# Substitutions in a minibinder against an Alistipes N-acetyltransferase

Target, an N-acetyltransferase from Alistipes (possibly one domain of it): MEKPTDTAIRPLHETELPAASALAGRVFAEFEAPEYSPEGIGAFLRFAAPETLAAQHRNGSMQSWGAFRQGTLIGIITLTRRSHLCLLFVEKACHRQGIARALFSALRDHCRTAPDTPRITVNSSPYAVEAYRRLGFRATGGERTVDGIRFTPMEYLFI

Starting minibinder, 65 residues: SEEKEKELEKLFKKYFGVDIYVEKYSIDELFDIMVKLYLKLRKEGKISNEDFIEMIDEIYDILNR

A model of the two together, with the target as the first chain:
């Protein structure tokens, strides 16, 4: 007889994007930055900056969901180009609690209702490949390095 | 703004010990400079990853205002 964890998954409001930026920056700096070139690190930090995320949210090119625990943002997932998973970050202290899966379920359910959307794609960092595999993604090619950024292209098929 | 530029200059001084004139650079160039300074000082053992995380949080806060 113990209370379940109160974690809410929902779309982000624009006013929550600064917190999303801070979360992305923290988790990236700890877990992914060591695998990137200086140029790749700079590119990510510019992409995740608050005004950059806000602009893409306002023009509709990016959709974001957050995981909230007791009103605190603890995870994010973002979608670009209708079916490309762009960001998936969870606070370190909240890892291995099903948060990434809950976030992906929200993004997946959204994509499932969209016309002509047979798959979701992601370019996974080396750090995240196994996590995406556990979510049901499979690699569509080997690891690549482009402009100092290492990634593995992966996809999740709707069937 | 001039207020944001002065705050950014203080952060570069605080974390890297350098005097930089922020107005000479685009925001993209400032991120590139920050990363290069961090990696140099990290290799020398003079700055921690926790300092980097803190600096990112502070920069993002400044840019959001």
């Amino acid at each position: 007889m113990e209370k379940p964890t109160d974690t809410a998954i929902r779309p982000l409001h624009e006013t929550e994007l600064p917190a999303a930026s801070a979360l992305a920056g923290r988790v990236f700096a700890e877990f992914e930055a060591p695998e990137y070139s200086p140029e790749g690190i700079g590119a990510f930090l510019r992409f995740a900056a608050p005004e950059t995320l806000a602009a893409q949210h306002r023009n509709g090119s990016m959709q974001s969901w957050g995981a909230f625990r007791q009103g605190t943002l603890i995870g994010i997932i973002t979608l670009t180009r209708r079916s490309h998973l762009c960001l998936l970050f969870v606070e370190k202290a909240c890892h291995r609690q099903g948060i990434a899966r809950a976030l992906f379920s929200a993004l997946r359910d959204h994509c499932r209702t969209a016309p002509d959307t047979p798959r979701i794609t992601v370019n996974s960092s080396p750090y995240a490949v196994e996590a995406y595999r556990r979510l049901g993604f499979r690699a569509t090619g080997g690891e690549r390095t482009v402009d100092g950024i290492r990634f593995t292209p992966m996809e999740y098929l709707f069937i | 703004s001039e207020e944001k530029e002065k705050e950014l200059e203080k952060l570069f001084k605080k974390y890297f010990g350098v005097d930089i004139y922020v107005e000479k650079y685009s925001i993209d160039e400032l991120f590139d400079i920050m990363v290069k300074l961090y990696l140099k000082l990290r290799k020398e053992g003079k700055i921690s990853n926790e300092d980097f995380i803190e600096m990112i949080d502070e920069i993002y806060d400044i840019l959001n205002r």

The site was a mostly helical surface between target P18 and P50. It offered nonpolar side chains, including A29, P38, I41 and L45, alongside the charged R26, E30 and R46. Nothing here was measured experimentally; the structures and binding effects are computational predictions.

Binder helix 2 placed F31, V35 and L39 against the target's P38 to R46 stretch, while D28 and D32 formed salt bridges with target R46. Binder helix 3 contributed F52, I53, I56, Y60 and N64, plus a salt bridge from D57 to target R26. Each step was made from, and compared with, the best design so far, called the parent.

## Step 1: F31I

Predicted affinity fell with F31I. Isoleucine lay against target L45 and R46, as phenylalanine had, while binder D28 lost its salt bridge to R46. The substitution traded a flat ring for a smaller, branched side chain, but the contacts alone do not establish why it fared worse. The starting design remained the parent.

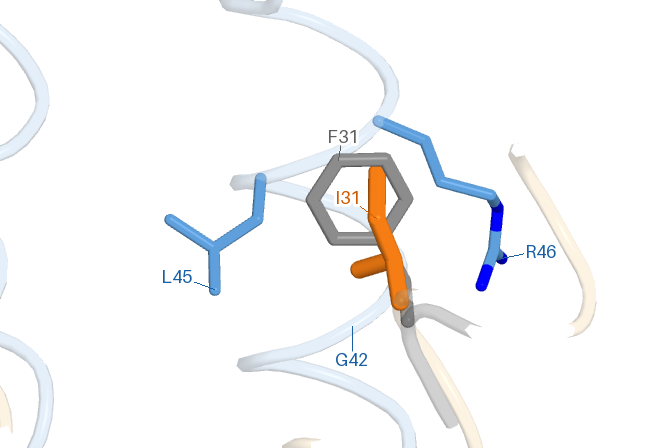
F31I beside target G42, L45 and R46, with the old side chain in gray, the new one in orange and target residues in blue. Only one of the repeated predictions is pictured each time, with dashes for its possible hydrogen bonds; the discussion ignores those that don't recur across predictions.

## Step 2: F31W

F31W made the design far less likely to bind, by the model, and was dropped. The variant could not be placed reliably on the target. Tryptophan's double ring may have been too large for the space beside target L45 and R46.

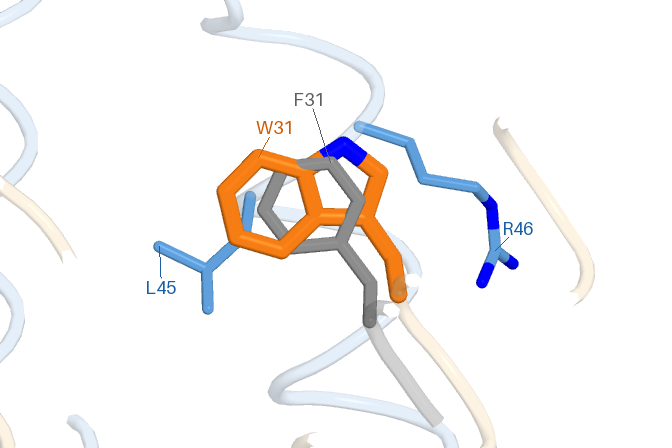
F31W with target L45 and R46.

## Step 3: F52H/I56V

The pair F52H/I56V was computed to be strongly unfavorable. In the parent, F52 rested on target A29 and I56 on target L45; the variant had no dependable binding geometry. Histidine is more polar than phenylalanine and valine is shorter than isoleucine, so either could have weakened this nonpolar patch. Neither was kept.

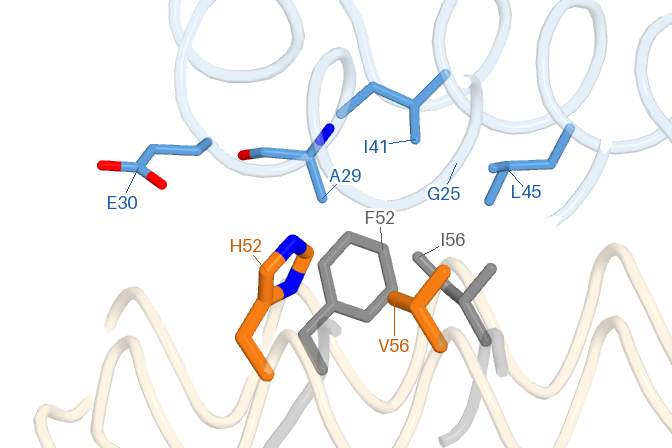
F52H/I56V laid onto the parent's pose, with target G25, A29, E30, I41 and L45.

## Step 4: N49S

With N49S, predicted affinity was much lower, and the parent stayed as it was. Binder N49, on helix 3, only grazed target A29 and E30, and the shorter serine made no lasting contact. Reach may matter here, although so faint a contact hardly explains so large a loss.

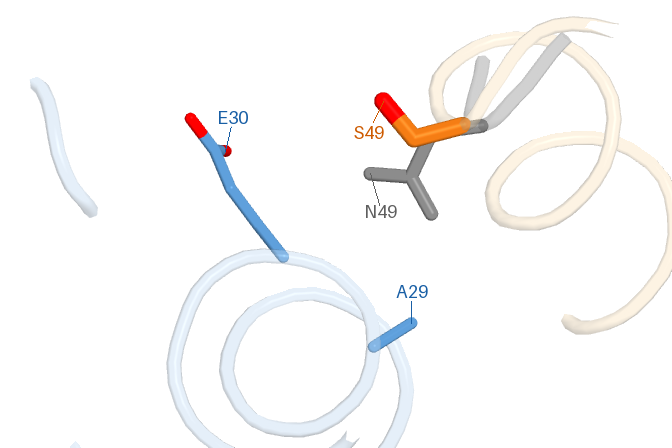
N49S near target A29 and E30.

## Step 5: D28N/I56V

D28N/I56V lowered predicted affinity and was set aside. Binder N28 still touched target R46 but, being neutral, could not form the salt bridge. V56 kept the contact with target L45 and added G25, while binder I53 picked up target E30. The missing charge is a plausible cost, though its effect cannot be separated from that of the smaller valine.

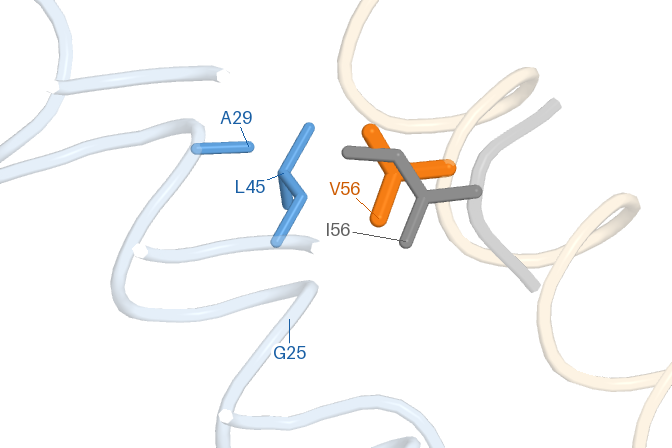
I56V with target G25, A29 and L45.

## Step 6: D28N/I56T

Predicted affinity fell sharply for D28N/I56T, which was also discarded. No trustworthy complex emerged. This variant differed from the previous one only in having threonine instead of valine at binder position 56. The two are similar in shape, so the further loss suggests that a hydroxyl was poorly tolerated against target L45.

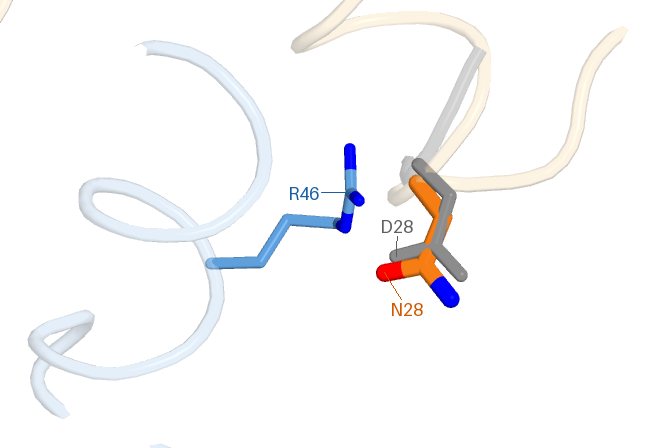
D28N beside target R46.

## Step 7: N49Q/D61K

Predicted affinity rose with N49Q/D61K, and this variant became the parent. Where asparagine had only brushed the target, Q49 hydrogen-bonded to the backbone of target A29 and E30 and lay against E30. Glutamine's extra methylene probably brought its amide within reach.

Binder position 61 had no persistent target contact as either aspartate or lysine. The new contacts point to Q49, but a charge reversal can act at a distance, so the gain belongs to the pair.

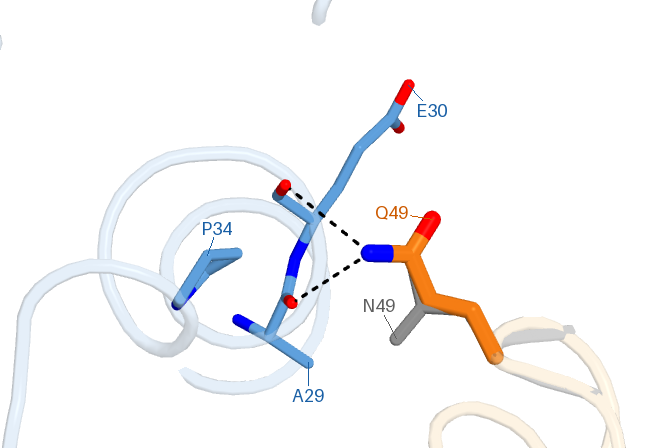
N49Q with target A29, E30 and P34.

## Step 8: L39F

L39F was computed to be highly unfavorable and was not kept. Leucine had touched target P38, and phenylalanine reached both P38 and I41, but binder F52 lost its contact with target A29. The bulkier ring may have disturbed how the helices sat on the target. A local gain in contact can come with a loss elsewhere.

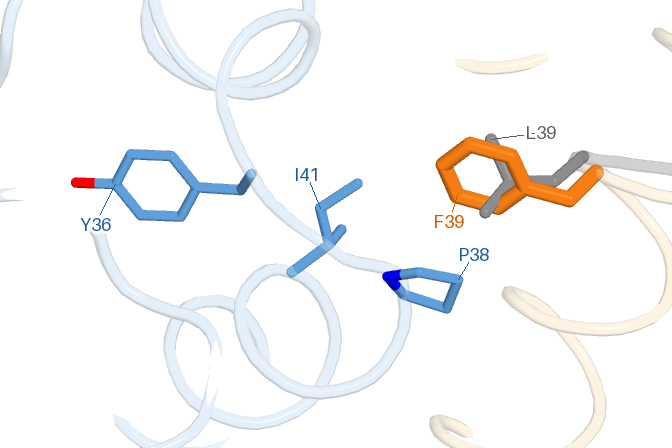
L39F near target Y36, P38 and I41.

## Step 9: F31I

On the N49Q/D61K parent, F31I made the design more likely to bind, by the model, and it was carried forward. I31 retained the contacts with target L45 and R46, and binder D28 again lost its salt bridge to R46.

These were the same changes as in step 1 with the opposite outcome, so they do not explain the reversal. Perhaps the substitutions on helix 3 let the smaller side chain settle differently. A substitution rejected in one background can be worth retesting in another.

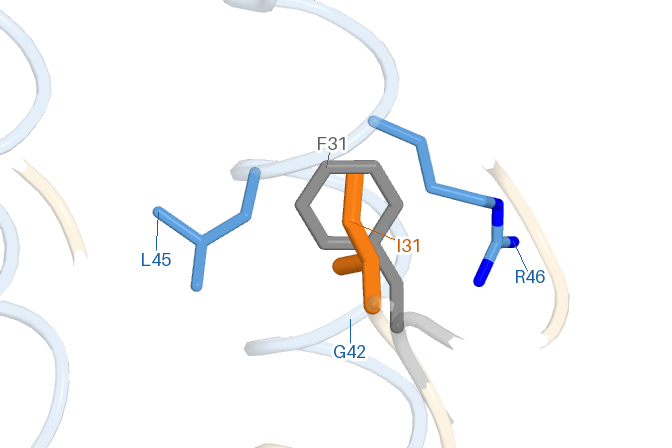
F31I with target G42, L45 and R46.

## Step 10: Y60L

Y60L gave a far lower predicted affinity, so tyrosine stayed. In the parent, Y60 nestled against target S21, A48, A49 and P50 and hydrogen-bonded to the backbone of target L45. With leucine, the binder's placement became uncertain. Leucine has neither a broad ring nor a hydroxyl, and probably could fill neither role.

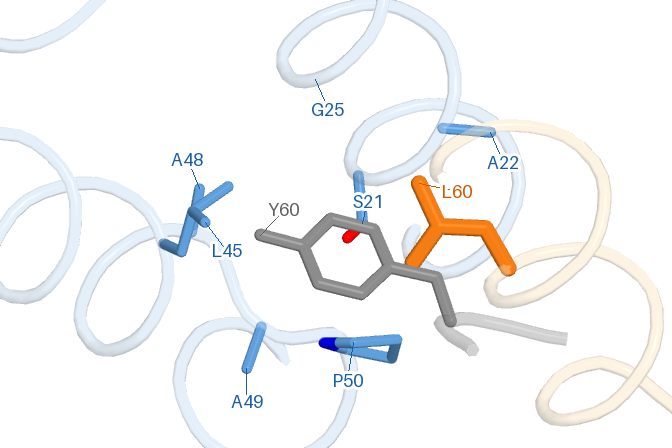
Y60L among target S21, L45, A48, A49 and P50.

## Step 11: F52S

By the model, F52S left the design much less likely to bind, and it was rejected. Binder F52 had covered target A29, whereas the serine variant found no convincing fit. This single substitution agreed with step 3 in suggesting that position 52 needs a large nonpolar side chain to meet the target's small alanine.

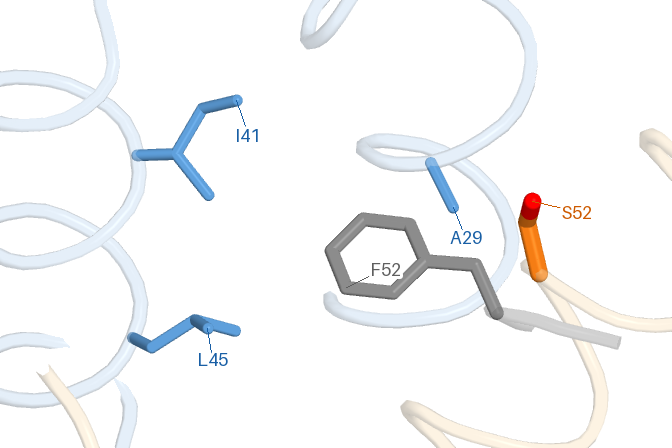
F52S with target A29, I41 and L45.

## Step 12: L39H

Predicted affinity was lower with L39H, and leucine was retained. Histidine still met target P38. Binder Q49 regained a hydrogen bond to the backbone of target A29, absent in this parent, and binder I53 also reached A29. Those additions do not account for a loss; a polar ring may simply suit proline's nonpolar surface less well than leucine does.

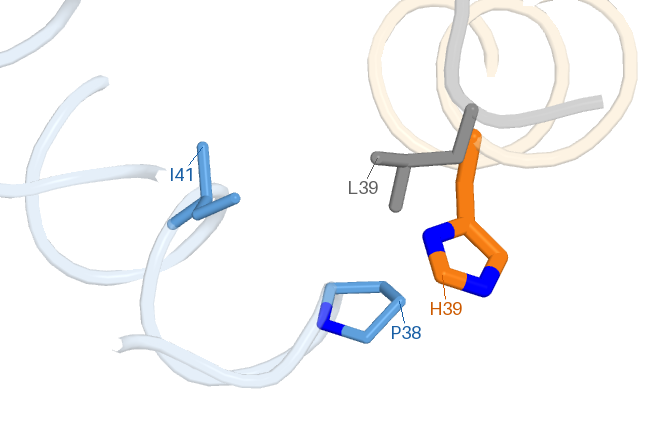
L39H beside target P38 and I41.

## Step 13: G17N/Y60L

G17N/Y60L caused a steep fall in predicted affinity and was dropped. Binder G17 lay in a loop with no regular target contact, and the variant could not be positioned with confidence. Y60L alone had behaved similarly, so losing the tyrosine's contacts was probably enough. G17N brought no evident rescue.

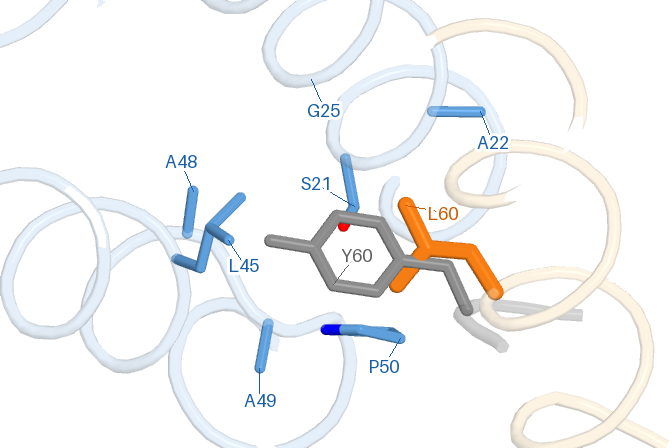
Y60L with target S21, L45, A48, A49 and P50.

## Step 14: K6R

K6R left predicted affinity essentially unchanged. Neither lysine nor arginine at this position on binder helix 1 engaged the target consistently. The substitution also preserved the positive charge, which probably left the target little to sense. The parent kept K6.

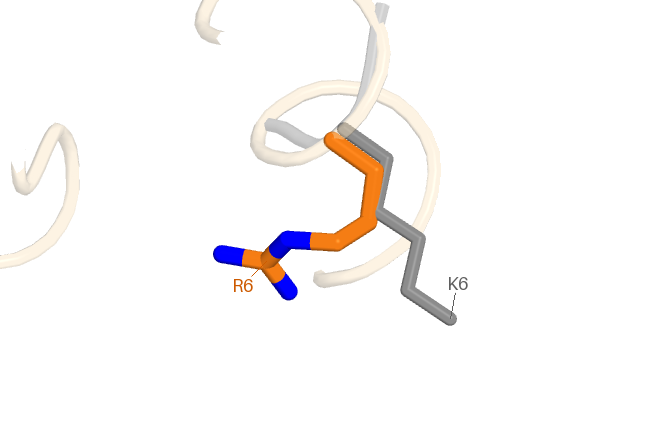
K6R, with no target residue close enough to be drawn.

## Step 15: Q49F/Y60M

Together, Q49F/Y60M were computed to be very unfavorable, and neither was adopted. The variant had no well-defined bound arrangement. In the parent, Q49 hydrogen-bonded to the backbone of target E30 and Y60 to that of target L45. Phenylalanine and methionine side chains cannot donate such bonds, so two anchors may have gone at once, although the share of each is unknown.

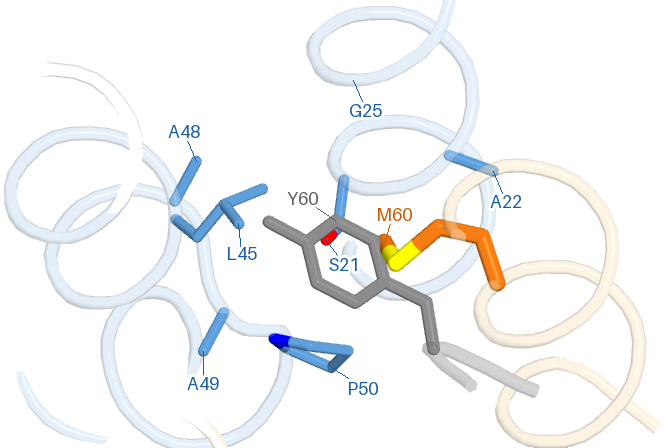
Y60M among target S21, L45, A48, A49 and P50.

## Step 16: D28N/L39F

The D28N/L39F variant was less likely to bind, by the model, and did not replace the parent. N28 stayed against target R46 and F39 against target P38. Binder Q49 gained a hydrogen bond to the backbone of target A29 but stopped packing against E30, and binder I53 added a contact with A29.

D28 had no salt bridge to lose in this parent, though its charge may still have helped near the arginine. Extra bulk at position 39 is another possible cause, in line with step 8.

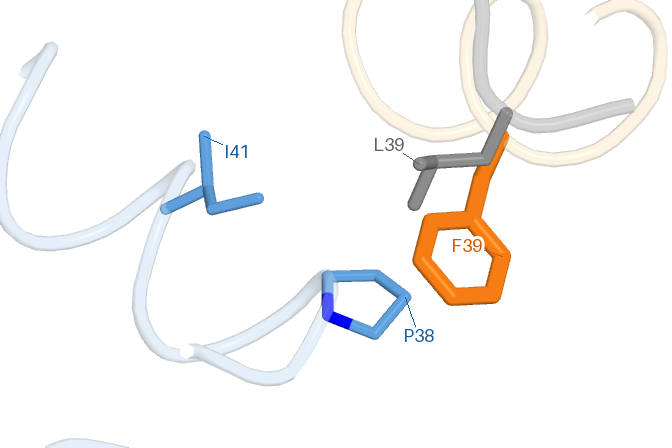
L39F with target P38 and I41.

## Step 17: I53V

Predicted affinity fell with I53V, so isoleucine was kept. Binder I53 had touched target R26 and E30, whereas valine touched R26 and A29. Binder Q49 again gained the hydrogen bond to A29 while losing its packing against E30. Removing one methyl group may thus have loosened the fit around target E30 by more than the new bond could repay.

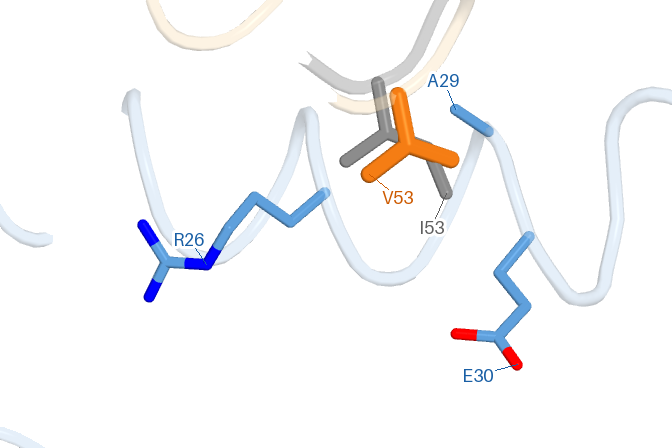
I53V near target R26, A29 and E30.

## The final design: F31I/N49Q/D61K

The best design was the one from step 9, carrying F31I/N49Q/D61K. Its predicted affinity was far higher than that of the starting design, and its interface was modelled with confidence.

Final sequence: SEEKEKELEKLFKKYFGVDIYVEKYSIDELIDIMVKLYLKLRKEGKISQEDFIEMIDEIYKILNR

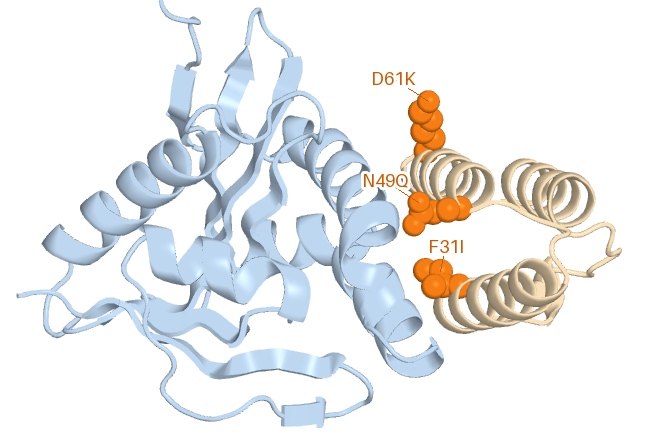
The whole final complex, with the target in pale blue, the binder in pale orange and the side chains of F31I/N49Q/D61K as orange spheres.

## What this target wants from a binder

On binder helix 3, the predictions favored nonpolar packing flanked by hydrogen bonds to the target backbone. F52 covered target A29, I53 met R26 and E30, and I56 met G25 and L45. On one side, a glutamine at binder position 49 reached the backbone of target E30, though its benefit was seen only together with K61. On the other, Y60 supplied a ring for target S21, A48, A49 and P50 and a hydrogen bond to the L45 backbone.

On binder helix 2, they favored medium-sized aliphatic side chains: leucine at 39 against target P38 and, once Q49 and K61 were present, isoleucine at 31 against target L45 and R46. Acidic binder residues faced the target's arginines, with D32 bridging to R46, D57 bridging to R26 and D28 resting against R46. Binder V35 touched target P38 and I41, and N64 touched P18 and P50. D32, V35, D57 and N64 were never varied, so their value is inferred from contacts alone.

The predictions argued against tryptophan at binder position 31, phenylalanine or histidine at 39, serine at 49, smaller or more polar side chains at 52, 53 and 56, and giving up the tyrosine at 60. Every variant that neutralized D28 also fared worse, although the evidence at positions 28 and 56 came only from paired substitutions.